# Changing a minibinder against PTS sugar transporter subunit IIB

The target is PTS sugar transporter subunit IIB.

Target sequence: MVTIRLFCAAGMSTSLLVNKMKEAATKKGIEADIAAFPEGQMHEHLEGVNVALLGPQVGYRLGAAKEICGPKGVPVDVIPMVDYGMMNGEKVLDFALKLAGK

Starting binder sequence: SDDDVDSKVRFFRRWIRRLRRAVRDEDDEEARFLMDLAPLIYQTGLKLLRRAIRRGDDEAARRLLRVLKELIREVVRYFVERRRRRR

Computed backbone of the complex, before any changes:
């Protein structure tokens, strides 16, 4: 089981991306717990998390996110703009898994 | 280089077509999603344009400038259309 958390600017499109990532995980036979939250709530949603992803709109916050995630042993990086904009759930999932060391 | 510019220009043009379509079809959810990306797309395009200019790559610079102008035009159209519909 891999626990993945997306931290984005609020929006309806985040739910669709999460669903596409879940579909990709099912196709790969991977058990994944995938959820998205507003970026400002990051400190509340890192317990048990294997990897954190920032939406590209809040990519400027990556430094701050590393300060929050680093002490908890949670790798964090920014979702590539093209993959996010195209709602490519498989590529975003692969990005998360690689970052998590899986 | 040219492949990186090519792939980004293709993405920007697809984004522009999606926004134009969303505005035309009054697909507010899609239009808002696309508009949330607009500042990032614009900043990315400017960064690539500056790089192309520094390298003397006139063809890449012209292609990037053209797509950035079109992006601004479609963003303006989005706000004009929203104002018209609020009446």
């Amino acid at each position: 089981m891999v626990t993945i958390r997306l931290f984005c600017a609020a929006g309806m499109s985040t739910s669709l991306l999460v669903n596409k990532m879940k579909e990709a995980a099912t196709k790969k036979g991977i058990e994944a717990d995938i959820a998205a939250f507003p970026e400002g709530q990051m400190h509340e949603h890192l317990e048990g998390v294997n990897v954190a992803l920032l939406g590209p709109q809040v990519g400027y916050r990556l430094g701050a996110a590393k300060e929050i995630c680093g002490p908890k042993g949670v790798p964090v990086d920014v979702i590539p703009m093209v993959d996010y904009g195209m709602m490519n759930g498989e590529k975003v999932l692969d990005f998360a898994l690689k970052l998590a060391g899986k | 280089s040219d492949d990186d510019v090519d792939s980004k220009v293709r993405f920007f043009r697809r984004w522009i077509r999606r926004l134009r379509r969303a505005v035309r079809d009054e697909d507010d959810e899609e239009a808002r999603f696309l508009m949330d990306l607009a500042p990032l797309i614009y900043q990315t395009g400017l960064k690539l344009l500056r790089r192309a200019i520094r390298r003397g790559d006139d063809e890449a610079a012209r292609r990037l400038l053209r797509v950035l102008k079109e992006l601004i035009r479609e963003v303006v159209r989005y706000f004009v259309e929203r104002r018209r519909r609020r009446r």

All structures and binding effects described here are computed predictions, not experimental findings.

## Step 1: L40->Y

Q: What happens to binding of the target when the binder carries L40->Y?

A: Binding is predicted to deteriorate. In the binder's second helix, L40 rests against target P56 and M81, a nonpolar pair well suited to leucine. With tyrosine, the binder cannot be placed reliably on the target, perhaps because the larger ring does not fit. The starting sequence remains the working design.

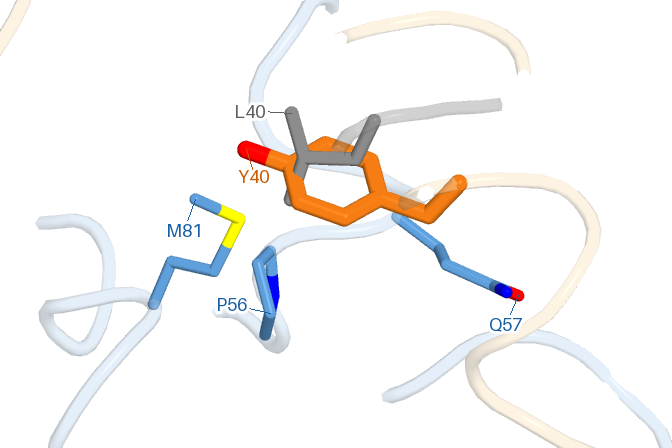
L40->Y beside target P56, Q57 and M81, with the old side chain in gray, the new one in orange and target residues in blue. These views use one predicted model apiece and draw its polar contacts as dashes; a bond that most other predictions lack is treated as absent in the text.

## Step 2: L68->F

Q: In what direction, if any, would L68->F move binding to the target?

A: Predicted binding stays about where it is. Neither leucine nor phenylalanine at this position in the binder's third helix keeps in touch with the target. The larger hydrophobic residue seems to be tolerated, but it is not adopted.

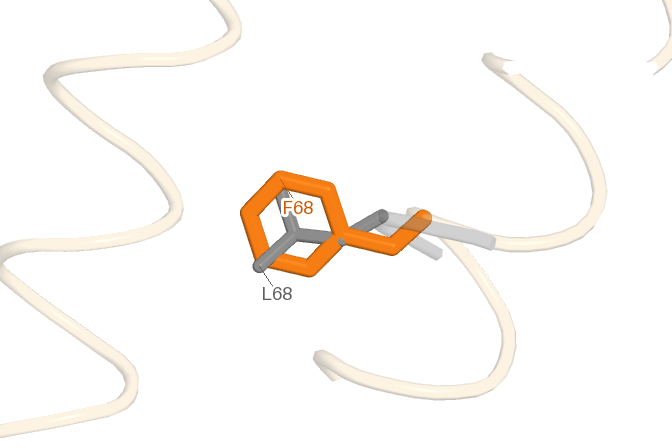
L68->F, with no target residue close enough to be drawn.

## Step 3: I16->K

Q: Where does the I16->K variant stand relative to the working design in binding the target?

A: Behind it, by prediction. I16, in the binder's first helix, has no lasting contact with the target, yet lysine leaves the arrangement of the complex uncertain. Isoleucine may help hold the binder's helices together, a job a charged residue does poorly. The change is dropped.

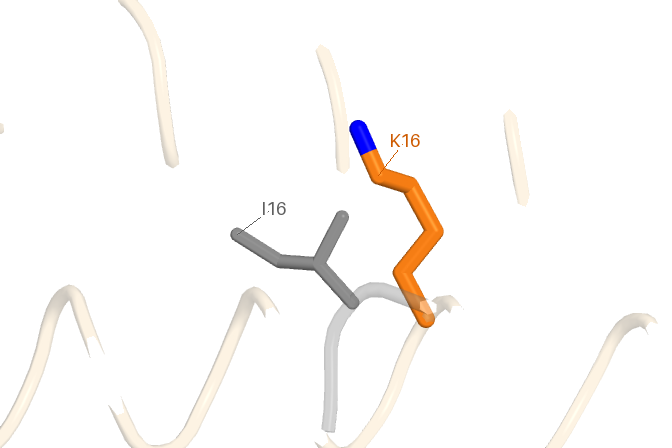
I16->K, with no target residue within drawing range.

## Step 4: L40->D

Q: What becomes of binding when the binder carries L40->D?

A: It is expected to weaken. Leucine's fit against target P56 and M81 gives way to a complex with no dependable geometry. Aspartate is shorter and charged, and burying it against nonpolar side chains is probably costly. Together with the tyrosine result, this suggests that both shape and hydrophobicity matter, and L40 stays.

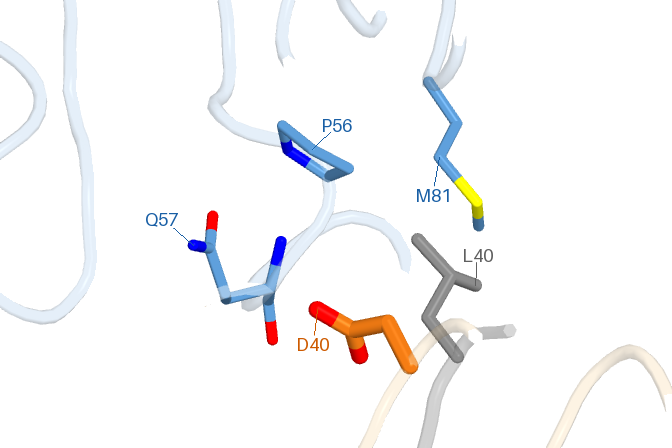
L40->D beside target P56, Q57 and M81.

## Step 5: E29->I

Q: Which way, if any, would E29->I shift binding?

A: Neither way to any real degree, according to the prediction. This position in the binder's second helix has no consistent target partner before or after the change. Elsewhere, binder K8 loses touch with target V82, at no evident cost. The working design keeps E29.

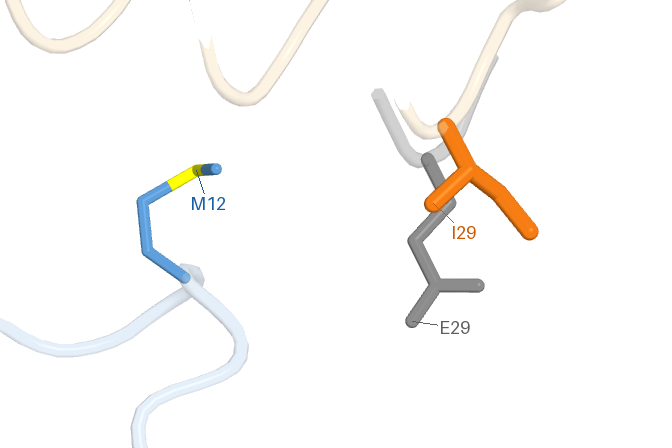
E29->I shown with target M12.

## Step 6: F33->D

Q: How does the F33->D variant compare with the working design in binding the target?

A: It is predicted to fall behind. F33, in the binder's second helix, lays its ring against target Y84 and M87. With aspartate, no convincing bound arrangement emerges. A small, charged group presumably cannot cover that hydrophobic surface, and the change is discarded.

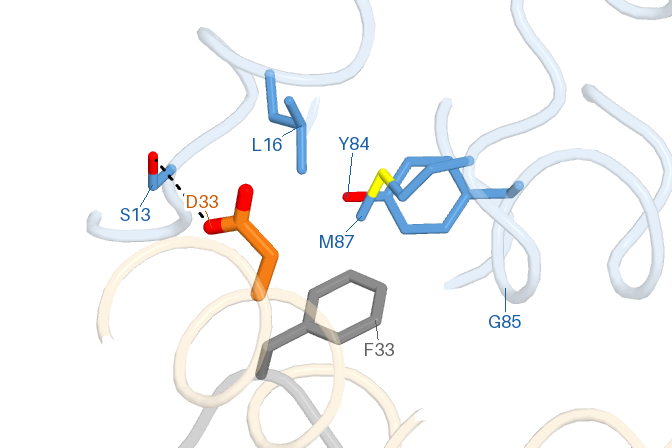
F33->D among target S13, L16, Y84, G85 and M87.

## Step 7: F33->L

Q: What happens to binding when the binder carries F33->L?

A: Predicted binding stays roughly level. The variant's position on the target is uncertain, however, so it is unclear whether leucine inherits the ring's contacts with target Y84 and M87. The contrast with aspartate tentatively suggests that hydrophobicity matters more here than aromaticity. F33 is retained.

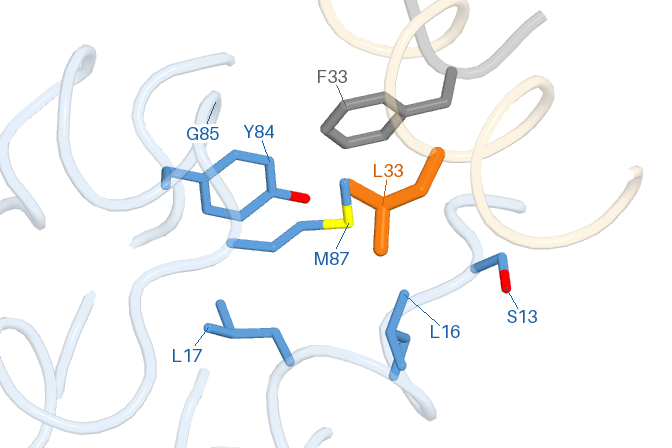
F33->L among target S13, L16, L17, Y84, G85 and M87.

## Step 8: K8->L

Q: In what direction, if any, would K8->L move binding?

A: Downward, in the prediction. K8, in the binder's first helix, lies against target M81 and V82. Leucine might seem a natural match for these nonpolar partners, but the variant has no well-defined placement. The contacts do not explain the decline, and lysine stays.

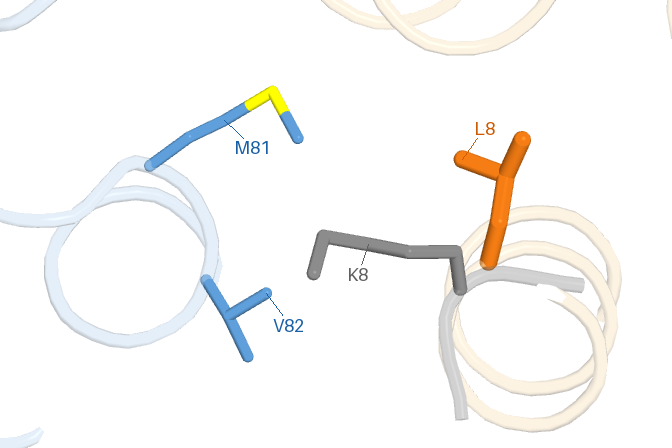
K8->L near target M81 and V82, with the variant laid onto the earlier design's pose.

## Step 9: F11->I

Q: Where does F11->I leave the binder relative to the working design?

A: Behind it in predicted binding. From the binder's first helix, F11 spreads across target M81, V82, G85 and M86. With isoleucine, the way the proteins meet becomes unclear. A flat ring can lie close over a glycine and between methionines, coverage that a smaller, branched side chain probably cannot match. F11 is kept.

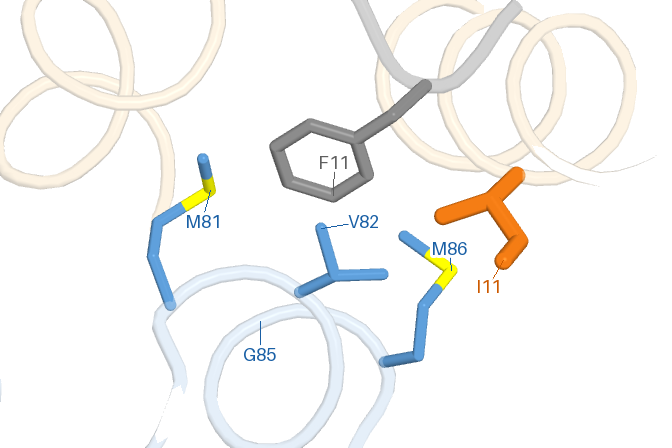
F11->I facing target M81, V82, G85 and M86.

## Step 10: D36->T

Q: What does D36->T do to binding of the target?

A: Binding is expected to stay about level. In the binder's second helix, D36 only grazes target Q57, whereas threonine forms a hydrogen bond with Q57 and leans on target M12. These added contacts bring no clear advantage, so the change is not carried forward.

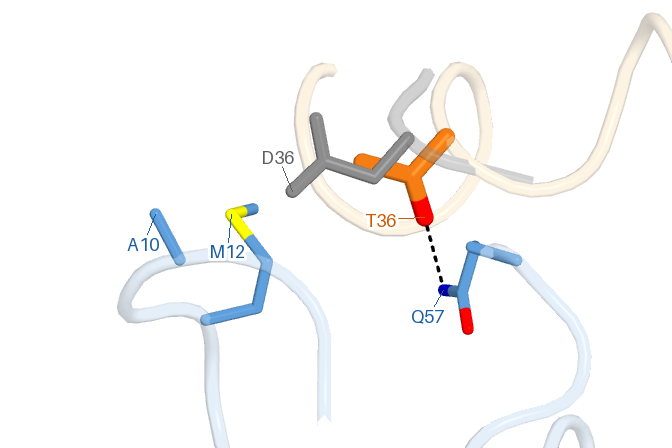
D36->T near target A10, M12 and Q57.

## Step 11: R32->D

Q: Which way, if any, would R32->D move binding?

A: Upward, by a large predicted margin. R32, in the binder's second helix, has no regular target partner, while aspartate lightly brushes target S13. Binder R18 moves its hydrogen bond from the backbone of target G85 to that of M86 and settles against target M87. Binder E29 gains contact with target L16, and binder K8 leaves target V82.

The light touch alone seems too little to explain the gain. A negative charge may suit the target loop around S13 better than a positive one, letting the whole binder sit differently. R32->D enters the working design.

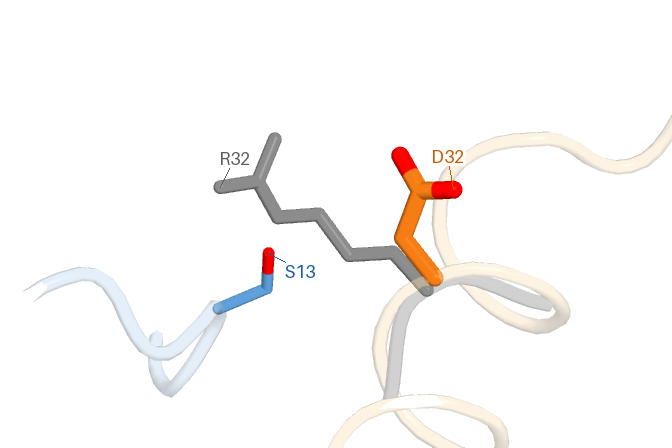
R32->D near target S13, with the earlier binder laid onto the variant's pose.

## Step 12: E30->V

Q: Where does the E30->V variant stand against the working design, which now contains D32?

A: Ahead of it in predicted binding. Both glutamate and valine at this second-helix position sit against target M87, and binder L34 loses its own contact with that methionine. The benefit may come from giving a nonpolar target side chain a nonpolar neighbour in place of a charged one. E30->V is carried forward alongside R32->D.

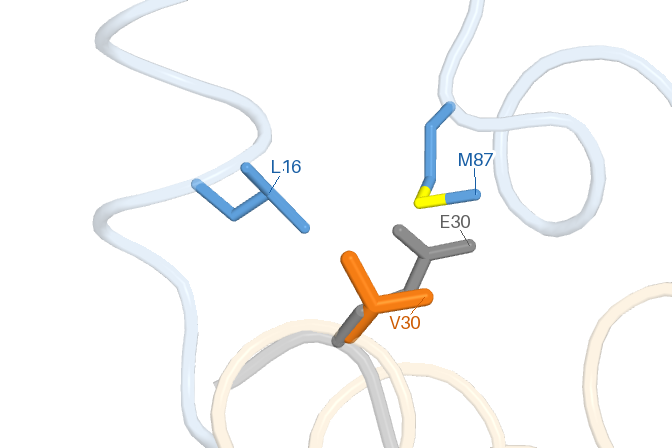
E30->V beside target L16 and M87.

## Step 13: K8->L

Q: What happens to binding when K8->L is made on top of R32->D+E30->V?

A: It is again predicted to deteriorate. Lysine and leucine each only skim target M81 here, but binder R18 loses contact with target M87, and binder L37 with target M81. The cost therefore seems indirect, perhaps arising from a shift in how the helices sit. K8 stays.

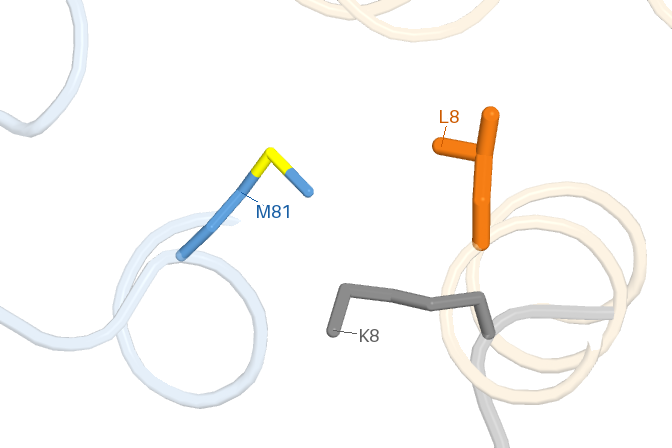
K8->L beside target M81.

## Step 14: D36->R

Q: In what direction, if any, would D36->R take binding?

A: Downward, as modelled. In the working design, binder D36 now rests on target M12, forms a hydrogen bond with the backbone of target S13, and bonds through its own backbone to target Q57. Arginine keeps the M12 and Q57 contacts but trades the S13 bond for one to the backbone of target G11.

Since neutral threonine is tolerated in the starting design, the trouble may be arginine's bulk or positive charge beside this loop, echoing binder position 32. The change is dropped.

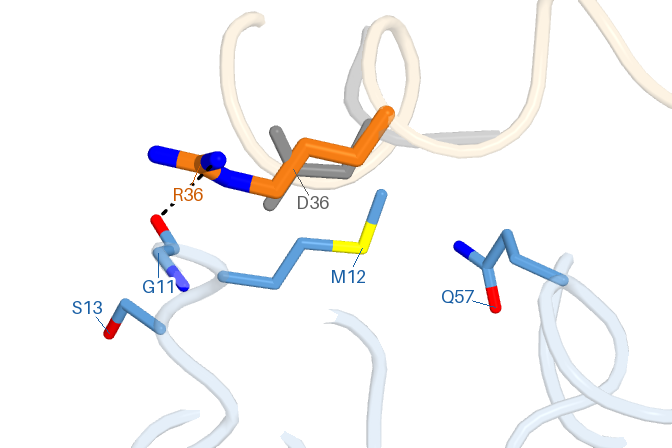
D36->R alongside target G11, M12, S13 and Q57.

## Step 15: R77->N

Q: How does the R77->N variant measure up to the working design?

A: It is about level in predicted binding. Neither arginine nor asparagine at this site in the binder's third helix engages the target consistently. Removing a positive charge brings no benefit here, which suggests that the effect at binder position 32 depends on location. R77 remains.

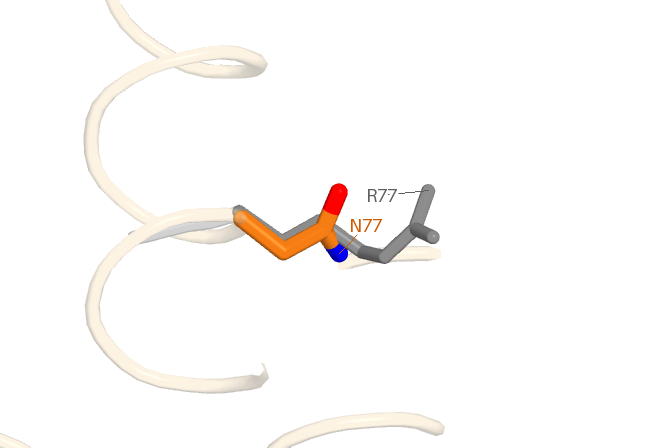
R77->N, with no target residue near enough to appear.

## Step 16: W15->F

Q: What becomes of binding when the binder carries W15->F?

A: It is predicted to hold roughly steady. W15, in the binder's first helix, makes only glancing contact with target G85 and M86, and phenylalanine does the same. Binder I41 also comes to rest on target M81. The smaller aromatic ring appears to be an adequate substitute, but the working design keeps tryptophan.

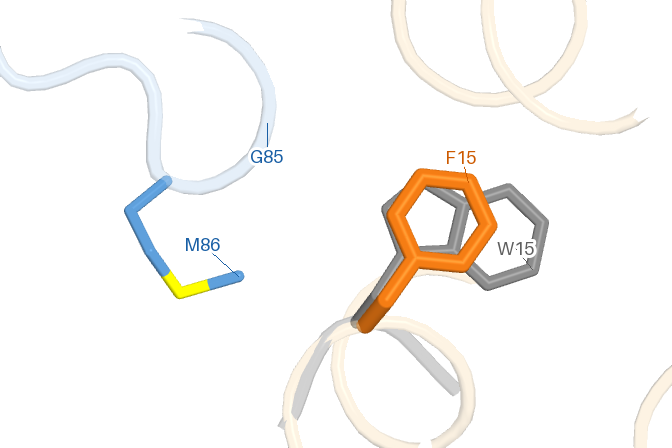
W15->F near target G85 and M86.

## Step 17: L40->Y

Q: Which way, if any, would L40->Y move binding when added to R32->D+E30->V?

A: Steeply downward, by prediction. Tyrosine preserves leucine's contacts with target P56 and M81 and also reaches target Q57, while binder L37 loses its hold on M81. The ring may crowd the site and lift its neighbour away, which would agree with the decline in step 1. L40 is retained.

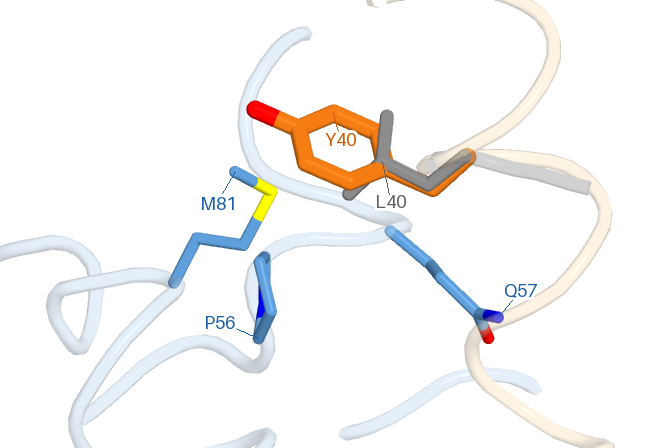
L40->Y among target P56, Q57 and M81.

## Step 18: R87->Q

Q: Where does the R87->Q variant stand relative to the working design?

A: Roughly level with it in expected binding. R87 is the binder's last residue, in a loop beyond the helices, and neither it nor glutamine stays in contact with the target. The change is not taken up.

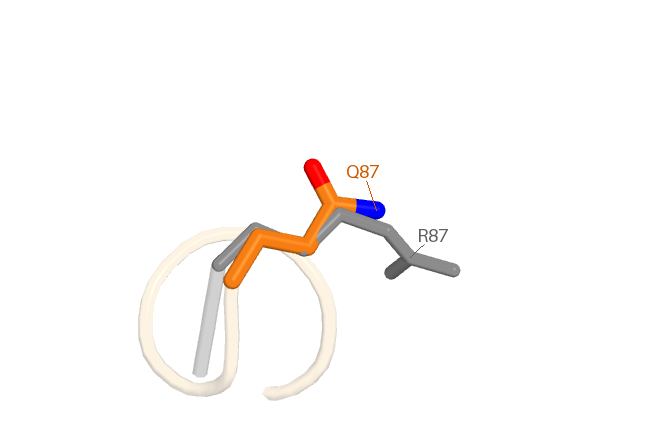
R87->Q, with no target residue close enough to show.

## Step 19: W15->M

Q: What happens to binding of the target when the binder carries W15->M?

A: It is predicted to deteriorate sharply. Methionine makes fuller contact with target G85 and M86 than tryptophan does, but the interface shifts elsewhere. The hydrogen bond from binder R18 returns from the backbone of target M86 to that of G85. Binder F33 loses target L17 and binder L37 loses target Q57, although binder E29 gains a hydrogen bond to target S15.

Given that phenylalanine is tolerated, a rigid aromatic ring may act as a support here that flexible methionine cannot replace. W15 stays.

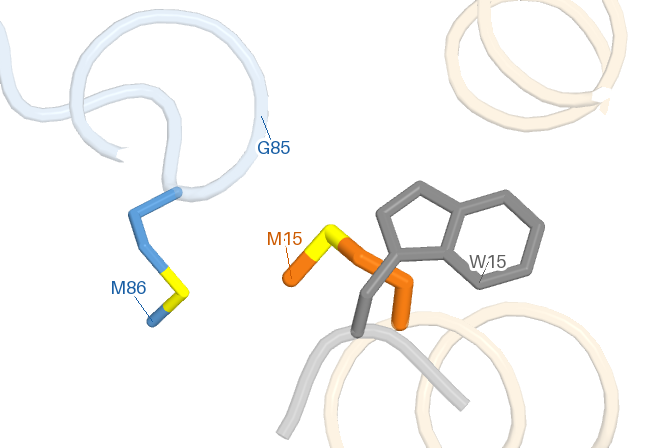
W15->M beside target G85 and M86.

## The resulting design

The best design overall carries R32->D+E30->V. It is predicted to bind far better than the starting sequence, and its interface is modelled with confidence.

Final binder sequence: SDDDVDSKVRFFRRWIRRLRRAVRDEDDEVADFLMDLAPLIYQTGLKLLRRAIRRGDDEAARRLLRVLKELIREVVRYFVERRRRRR

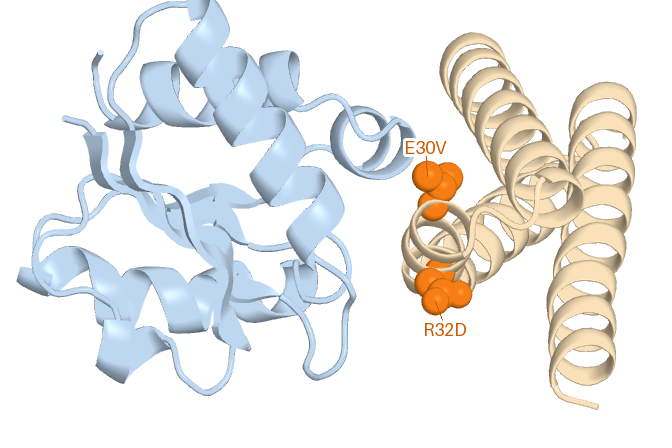
The whole final complex, with the target in pale blue, the binder in pale orange and the side chains changed by R32->D+E30->V as orange spheres.

## What this target wants from a binder

The predictions favor hydrophobic coverage of the target stretch from M81 to M87, supplied by the binder's first two helices. On the first, binder F11 spans target M81, V82, G85 and M86, where its ring does better than isoleucine. Binder R14 and R18 lie along target M86 and M87 respectively, with R18 also bonding to the M86 backbone. Binder position 15 appears to need an aromatic ring despite its light contact.

On the second helix, the predictions favor leucine at binder position 40 against target P56 and M81, a hydrophobic residue at 33 against target L16, L17, Y84 and M87, and valine over glutamate at 30 beside target M87. Binder E29 meets target L16, while binder L37 and T44 help cover target M81. The last two, like R14 and R18, are never varied, so their preferences are unknown.

Near the target loop containing M12 and S13, the predictions favor aspartate over arginine at binder positions 32 and 36, with the largest gain coming at 32. Across the rest of the binder, they favor avoiding aspartate at 33 or 40, tyrosine at 40, methionine at 15, lysine at 16 and leucine at 8. A side chain that touches more of this target can still lower predicted binding, so the favored choices are those that also leave the surrounding interface well seated.